Tuning a nanobody against S-adenosylmethionine decarboxylase

The target is the S-adenosylmethionine decarboxylase proenzyme of a Euryarchaeota archaeon, the precursor of an enzyme of polyamine synthesis.

Target sequence: MSIGVHLVADLRGVSASKISKLPLMKEIMESAVKSGGLTKIRSHYHQFSPTGVSGVILLAESHLSFHTWPEYGFVALDIFTCGPTENAEAAFEYIIDKLSPVSVEYKKIERGAEFPRGVQKDKSQAAAAIS

Starting nanobody: QVQLQESGGGLVQAGGSLRLSCAASGRINYIFYMGWYRQAPGKERELVATISLTGRPKYADSVRGRFTIARDNAKNTVYLQMNSLNPEDTAVYYCNADIVSEDEPGLNDYWGQGTQVTVSS

Predicted starting complex, target first:
């Protein structure tokens, strides 16, 4: 068990038209958050000139961030969650489906592997069990 | 050319177990989803279980708790562990996968030839 899971991915062979401009990237990434059952707090995006987008979405117990290089057909993506891992995985799968990369390299990295994920509510759960 | 090959089917007594395997071969970039469908005589093909690229499983209600799906991305292989089998599980089991390959553009759907599972009472 760990405090959280960090999903880190390199997407290659992505069509430049899909990753060049902010409006489409925002739509895809915010839809991925919704599809994964994640809760958005706020987001910030930056449009580079002439193409390329970076963004970060702050989530209730996590984040999603990305950077695109349309000139290489490349997206660097990370999703961190202290909540259910499957929510981050579902968001990641949505992004892969929409971007249709030729290849995907991805790793799951446990963060704080020595700590249990439910620590923030252990007292509440113990009190409920006693009562 | 991408091909899916099932194995592990057969005859088993009710309450028994079987493990199905399906290996994908060919010029594969990655497999987005792999899974199993089944078709009993006189019935339509139905979903049994799928497993995503990241290992996230999904099960039909009729098999939840009895069947377990797993995949080995290094071998491009999916497994279906079937426990507590009953005669209603008798069907031809088909491997299915959504794959990005070097042979065709985009994500494409592939099917195996099927493997028979028969559960006797």
């Amino acid at each position: 068990m760990s405090i959280g899971v960090h999903l880190v991915a390199d997407l290659r062979g992505v069509s430049a038209s899909k990753i060049s401009k902010l409006p489409l990237m925002k739509e895809i990434m915010e839809s991925a958050v919704k599809s994964g059952g994640l809760t958005k707090i706020r987001s910030h995006y930056h449009q580079f000139s002439p193409t390329g987008v970076s963004g970060v979405i702050l989530l209730a117990e996590s984040h999603l961030s990305f950077h695109t290089w349309p000139e290489y057909g490349f997206v660097a993506l990370d999703i961190f969650t202290c909540g259910p891992t499957e929510n981050a995985e579902a968001a990641f799968e949505y992004i892969i489906d929409k971007l249709s990369p030729v290849s995907v390299e991805y790793k799951k990295i446990e963060r704080g592997a020595e700590f249990p994920r439910g620590v923030q509510k252990d007292k509440s759960q113990a009190a409920a069990a006693i009562s | 050319q991408v091909q899916l090959q099932e194995s592990g089917g057969g005859l088993v007594q009710a309450g028994g177990s079987l493990r199905l395997s399906c290996a994908a071969s060919g010029r594969i970039n990655y497999i987005f989803y792999m899974g199993w469908y089944r078709q009993a005589p006189g019935k339509e093909r139905e979903l049994v279980a799928t497993i995503s690229l990241t290992g996230r499983p999904k099960y039909a209600d009729s098999v939840r708790g009895r069947f377990t799906i797993a995949r080995d991305n290094a071998k491009n292989t999916v497994y279906l562990q079937m426990n507590s089998l009953n005669p209603e599980d008798t069907a031809v089991y088909y491997c299915n996968a959504d794959i990005v390959s070097e042979d065709e553009p985009g994500l494409n759907d592939y099917w195996g030839q099927g493997t028979q599972v028969t559960v006797s009472s």

The site on the target runs along an acidic helix (E86 to D97), through a loop (S100 and P101) and onto a strand (V102 to K108). Numbering is sequential along each chain and follows no antibody scheme. All structures and binding effects here are computed, not measured. Each candidate alters the nanobody and is compared with the baseline, the best design so far.

The first candidate combines Y30->F and Y33->L in CDR1 with L53->M in CDR2. Y30 lies against target I96 and P101 to V104 and hydrogen-bonds to the P101 backbone, Y33 hydrogen-bonds to target E93, and L53 only grazes the site. The result is a large predicted loss, with no reliable pose. Removing two bonding hydroxyls may be responsible, but the replacements cannot be judged separately.

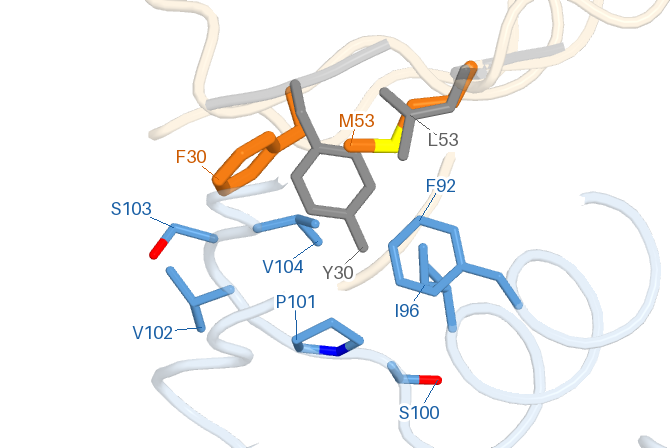
Y30->F and L53->M overlaid on the baseline pose near target F92, I96 and S100 to V104, with old side chains gray, new ones orange and target residues blue. The close-ups each come from a single predicted structure, whose polar contacts are dashed; the text counts only contacts that most of the models share.

N29->L changes a CDR1 residue that rests on target V102. Computed binding goes down sharply, and the model cannot place the nanobody with confidence. Leucine would seem to suit a valine neighbor, so that contact does not explain the result.

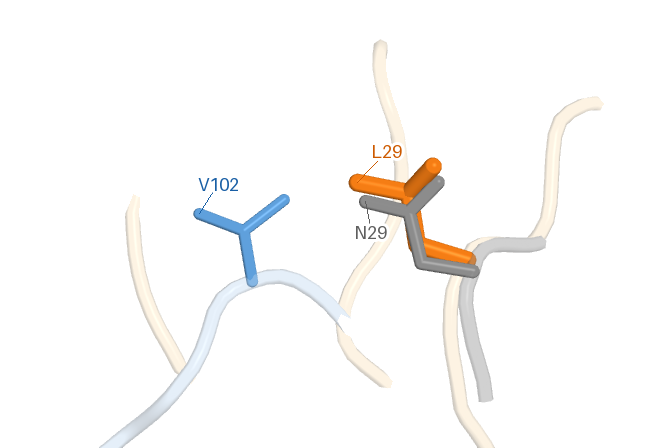
N29->L overlaid on the baseline pose beside target V102.

T54->S alters a CDR2 residue that touches target E89, F92 and Y106, hydrogen-bonds to E93 and makes a backbone hydrogen bond to K108. The candidate ranks far worse and has no dependable pose. Serine keeps the hydroxyl, which suggests that threonine's methyl group matters for packing or local shape.

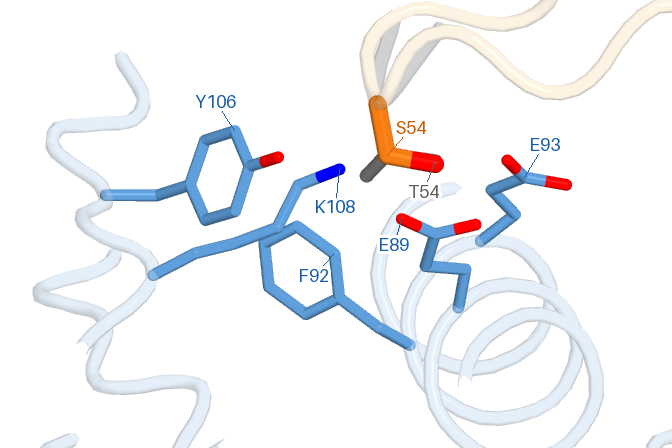
T54->S overlaid on the baseline pose among target E89, F92, E93, Y106 and K108.

F32->G removes a CDR1 ring that lies across target E93, I96 and D97. This is predicted to be highly damaging, and the binding mode becomes uncertain. Glycine probably leaves the helix uncovered and loosens the nanobody's loop.

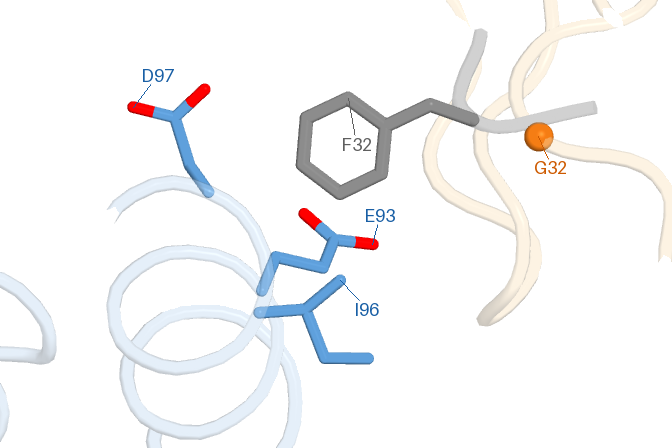
F32->G beside target E93, I96 and D97.

Next come Y33->K, S52->G and R56->K together. All three original residues engage target E93: Y33 and S52 by hydrogen bonds, and R56 by a salt bridge while also touching E86 and A90. Predicted affinity decreases steeply, and no trustworthy pose emerges. Positive charge near an acidic helix is apparently not enough, though no single replacement can be blamed.

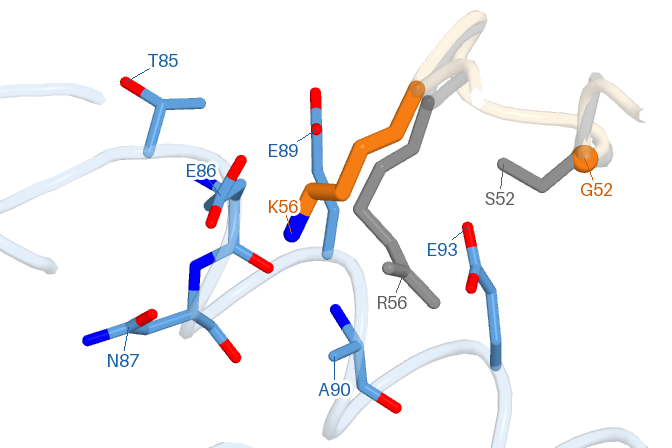
R56->K and S52->G overlaid on the baseline pose near target E86, E89, A90 and E93.

Y30->D puts a small acid in place of the ring that spans the target's loop and strand. It ranks far worse, without a convincing pose. Aspartate likely covers too little of this mostly nonpolar patch, and it cannot donate a hydrogen bond to the backbone.

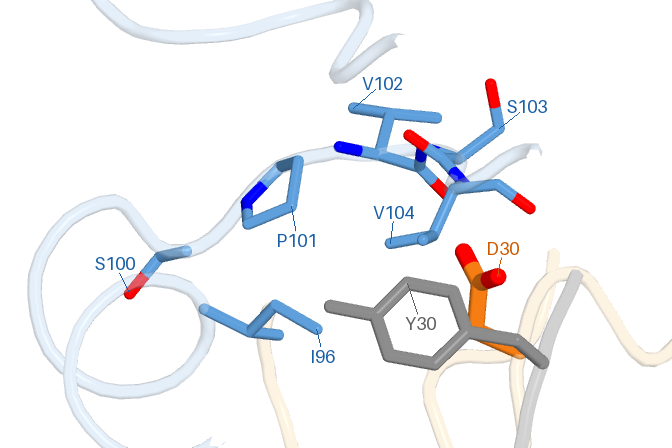
Y30->D overlaid on the baseline pose near target I96 and S100 to V104.

F32->A, S52->R and R56->G together change three residues that contact target E93. Computed binding falls a long way, leaving the pose unresolved. An arginine at 52 apparently cannot make up for losing both the ring and the original salt bridge, and may itself fit poorly.

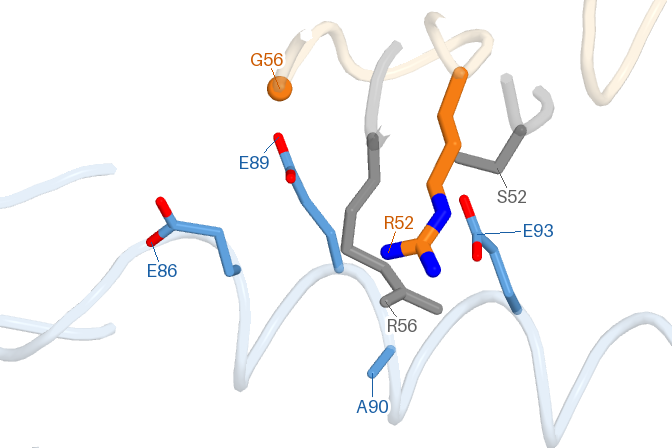
R56->G and S52->R near target E86, E89, A90 and E93.

Y30->W offers a larger ring to target I96 and P101 to V104, the patch that tyrosine covers. The predicted loss is large, and the complex cannot be modelled reliably. Aromatic character alone seems insufficient, perhaps because tyrosine's shape and hydroxyl both count.

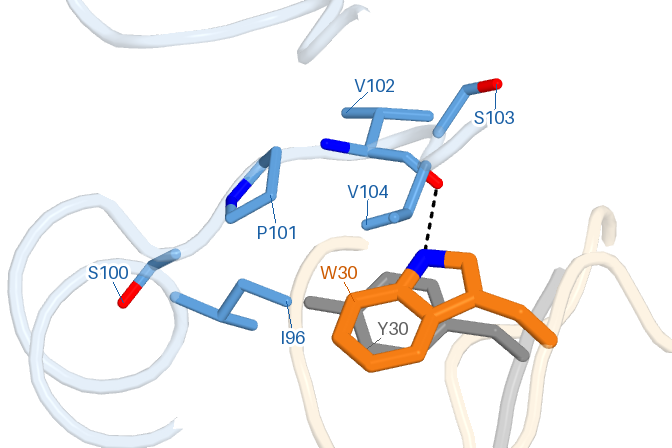
Y30->W near target I96 and S100 to V104.

V100->R changes a CDR3 residue whose only contact is target V102. Predicted affinity increases, and this becomes the baseline. Arginine still touches V102 and adds hydrogen bonds to the backbone of target S100 and P101, probably because its long side chain can reach exposed carbonyls. Elsewhere, L53 meets target Y106 and R56 meets target E89, while Y33 loses its bond to target E93.

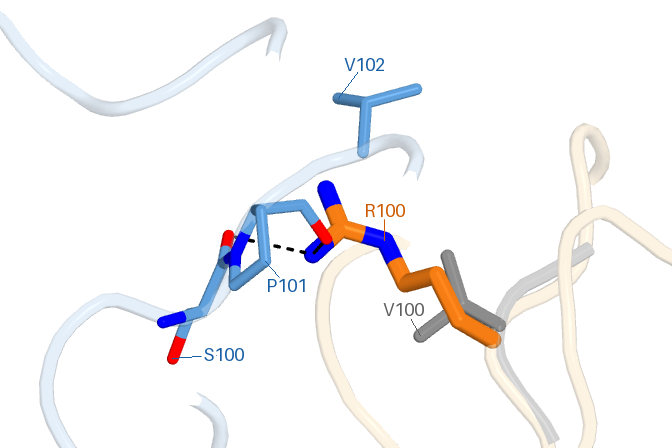
V100->R beside target S100, P101 and V102.

N29->G, Y30->F and R100->G are tried as a set. In this baseline all three original residues hydrogen-bond to the target backbone: N29 at V102, Y30 at P101, and R100 at S100 and P101. The candidate ranks far worse. F30 keeps the ring's packing, but the glycines hardly reach the target, all those bonds vanish, and T54 loses its bond to target K108. This points to the backbone bonds as a group.

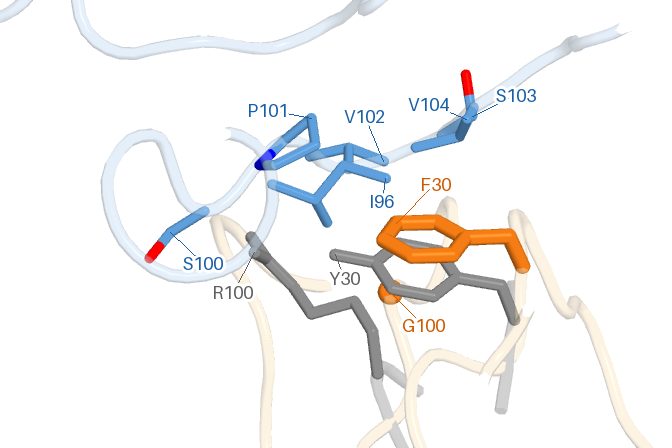
Y30->F and R100->G near target I96 and S100 to V104.

S52->Y enlarges a CDR2 residue that hydrogen-bonds to target E93. The replacement is predicted to be advantageous and joins R100 in the baseline. Tyrosine lies against E93 without that bond, so broader contact may be worth more here. L53 shifts from target Y106 to I96, while Y30 loses touch with I96 and R100 gives up its bond to target S100.

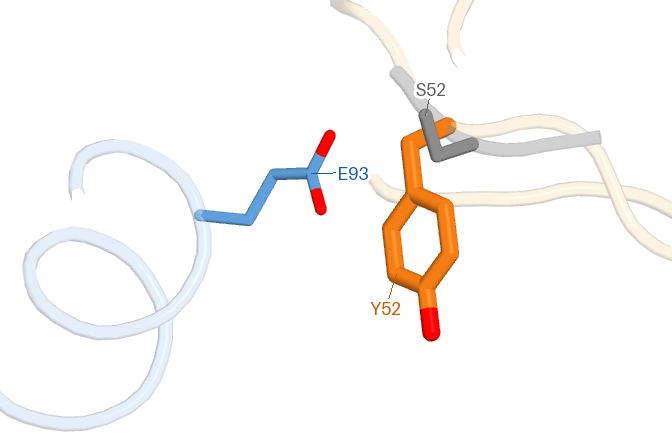
S52->Y beside target E93.

L53->I reshapes a side chain that now touches target I96 and V104. Computed binding is about unchanged, so the baseline keeps leucine. Isoleucine retains only the V104 contact, suggesting some latitude between similar nonpolar residues.

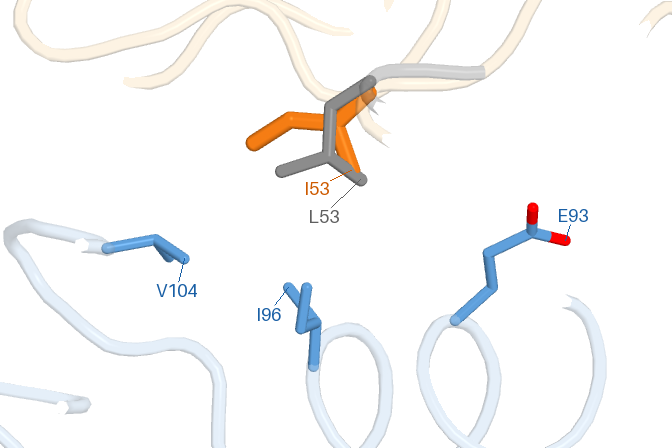
L53->I near target E93, I96 and V104.

R56->H shortens the residue that lies along target E86, E89 and A90 and forms a salt bridge with E93. This candidate ranks worse. Histidine still touches E86 and E89, but it misses A90 and offers E93 a hydrogen bond in place of the salt bridge. Being mostly uncharged, it is probably a weaker partner for this acidic surface.

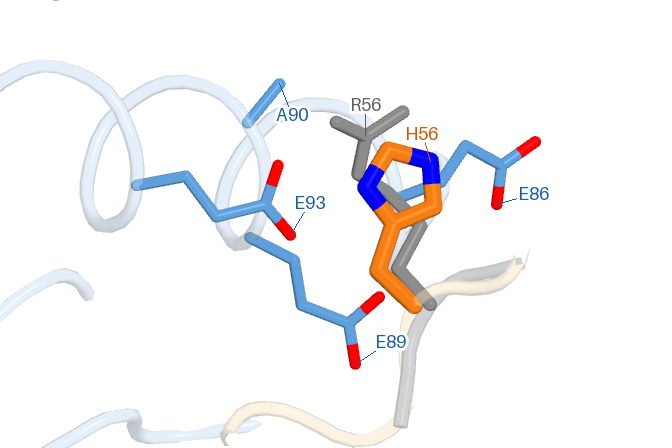
R56->H near target E86, E89, A90 and E93.

Y30->K replaces the tyrosine that bonds to the backbone of target P101 and covers P101 to V104. It is predicted to be very damaging, and no pose is credible. Lysine can donate hydrogen bonds, but its flexible, charged chain is likely a poor substitute for a flat ring.

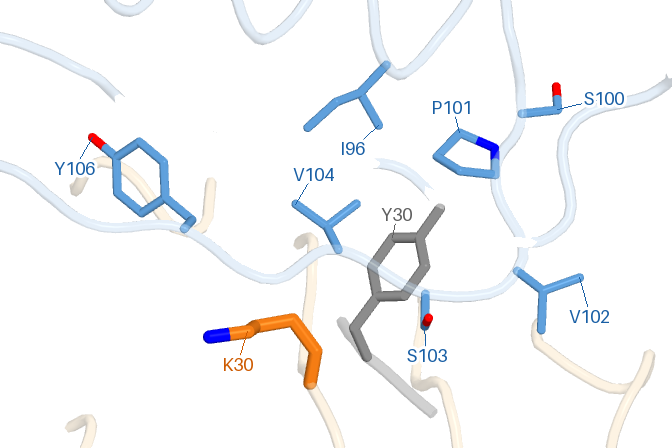
Y30->K overlaid on the baseline pose near target I96, S100 to V104 and Y106.

F32->L arrives with P57->T in CDR2 and N108->T in CDR3. F32 covers target E93, I96 and D97, while the other two have no consistent contact. The combination brings a predicted gain, and all three enter the baseline. Leucine touches the same residues, and both threonines stay off the interface. Y30 regains target I96, L53 returns from target I96 to Y106, and the nanobody's D98 comes close to the like-charged target D97. A subtle change in loop fit is possible, but no one replacement can take the credit.

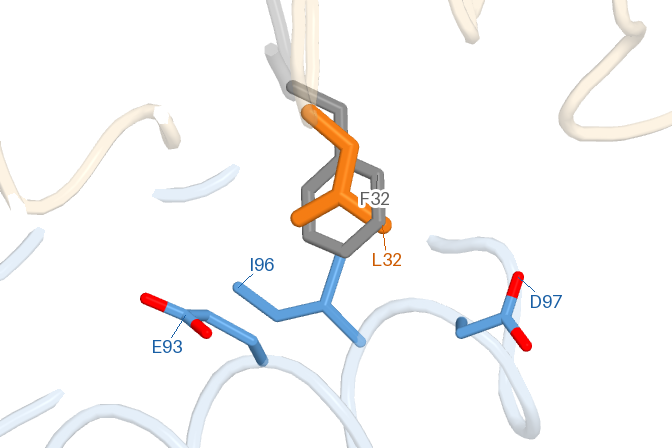
F32->L beside target E93, I96 and D97.

Y52->S and R100->V restore two starting residues, alongside E102->A in CDR3. Y52 rests on target E93, R100 bonds to the backbone of target S100 and P101, and E102 has no lasting contact. Computed binding goes down. Serine recovers its bond to E93, but valine touches only target V102, A102 stays away from the target, and T54 loses its bond to target K108. The drop fits the undoing of two earlier predicted gains, although the alanine's share is unknown.

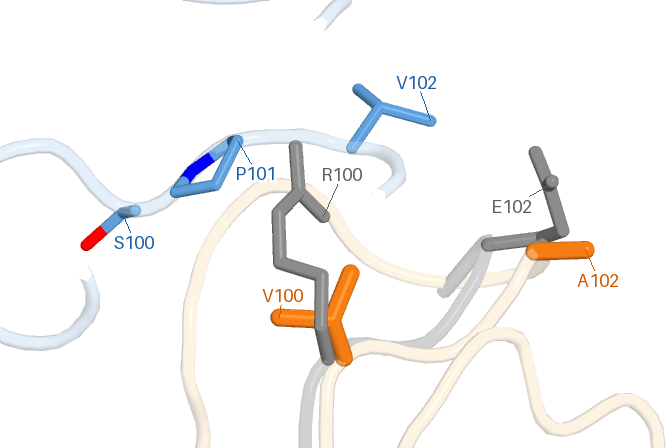
R100->V and E102->A, with target S100, P101 and V102.

R56->F puts a nonpolar ring where arginine runs along the target's helix and pairs with E93. Predicted affinity decreases markedly. Phenylalanine touches target E86 and E89 but has no polar link to E93. Histidine, which kept a hydrogen bond, cost less on the previous baseline, so the strength of this link probably matters.

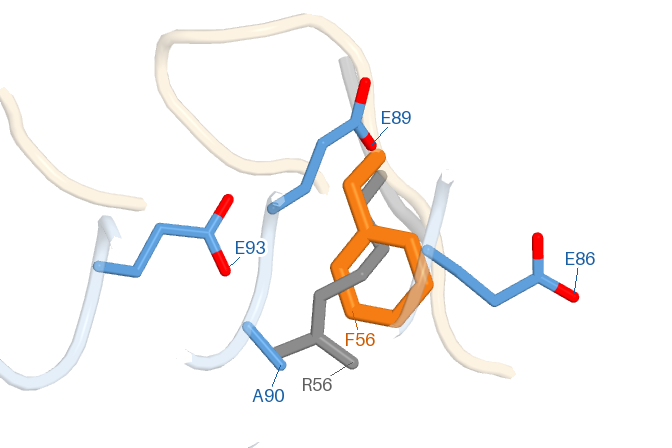
R56->F near target E86, E89, A90 and E93.

T54->N is combined with G106->P and L107->K in CDR3. T54 touches target E89 and F92 and bonds to E93 and K108, G106 just brushes target S100, and L107 rests on target I96 and D97. The candidate ranks far worse and lacks a reliable pose. A poorer fit at 54, a stiffened loop or a charge beside target I96 could each contribute.

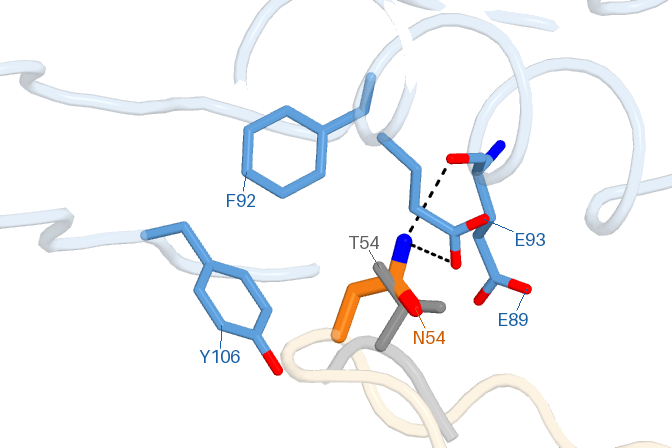
T54->N near target E89, F92, E93 and Y106.

The best design carries F32->L, S52->Y, P57->T, V100->R and N108->T. It ranks far better than the starting nanobody, and its interface is predicted with confidence.

Final nanobody: QVQLQESGGGLVQAGGSLRLSCAASGRINYILYMGWYRQAPGKERELVATIYLTGRTKYADSVRGRFTIARDNAKNTVYLQMNSLNPEDTAVYYCNADIRSEDEPGLTDYWGQGTQVTVSS

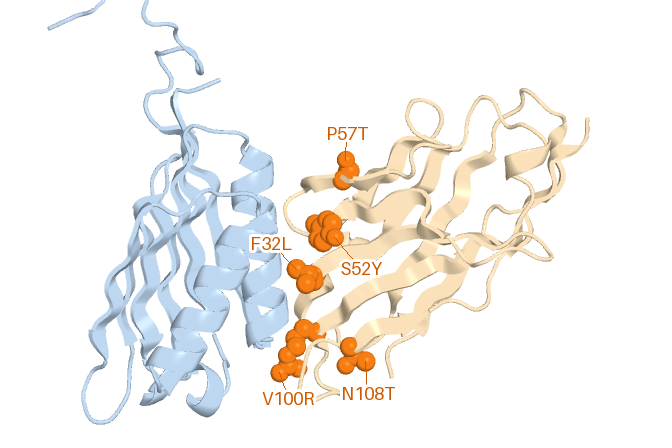
The final complex, with the target pale blue, the nanobody pale orange and side chains that differ from the start as orange spheres.

The predictions favor a binder that holds both the target's acidic helix and the exposed backbone beyond it. On the helix, they favor arginine at nanobody position 56 for a salt bridge to target E93, threonine at 54 for packing and hydrogen bonding, and tyrosine at 52 to cover E93. Nonpolar side chains at 32 and 107, both leucine in the best design, cover target I96 and D97, and position 53 accepts leucine or isoleucine. Along the target's loop and strand, the preferred residues are asparagine at 29, tyrosine at 30 and arginine at 100, each bonding to the backbone between target S100 and V102.

The predictions argue against replacing the nanobody's Y30, making 29 a leucine, trimming 32 to glycine or 54 to serine, and giving up the charge at 56. Even similar-looking residues can be costly here, so a replacement should preserve the shape and hydrogen bonds that the site appears to use.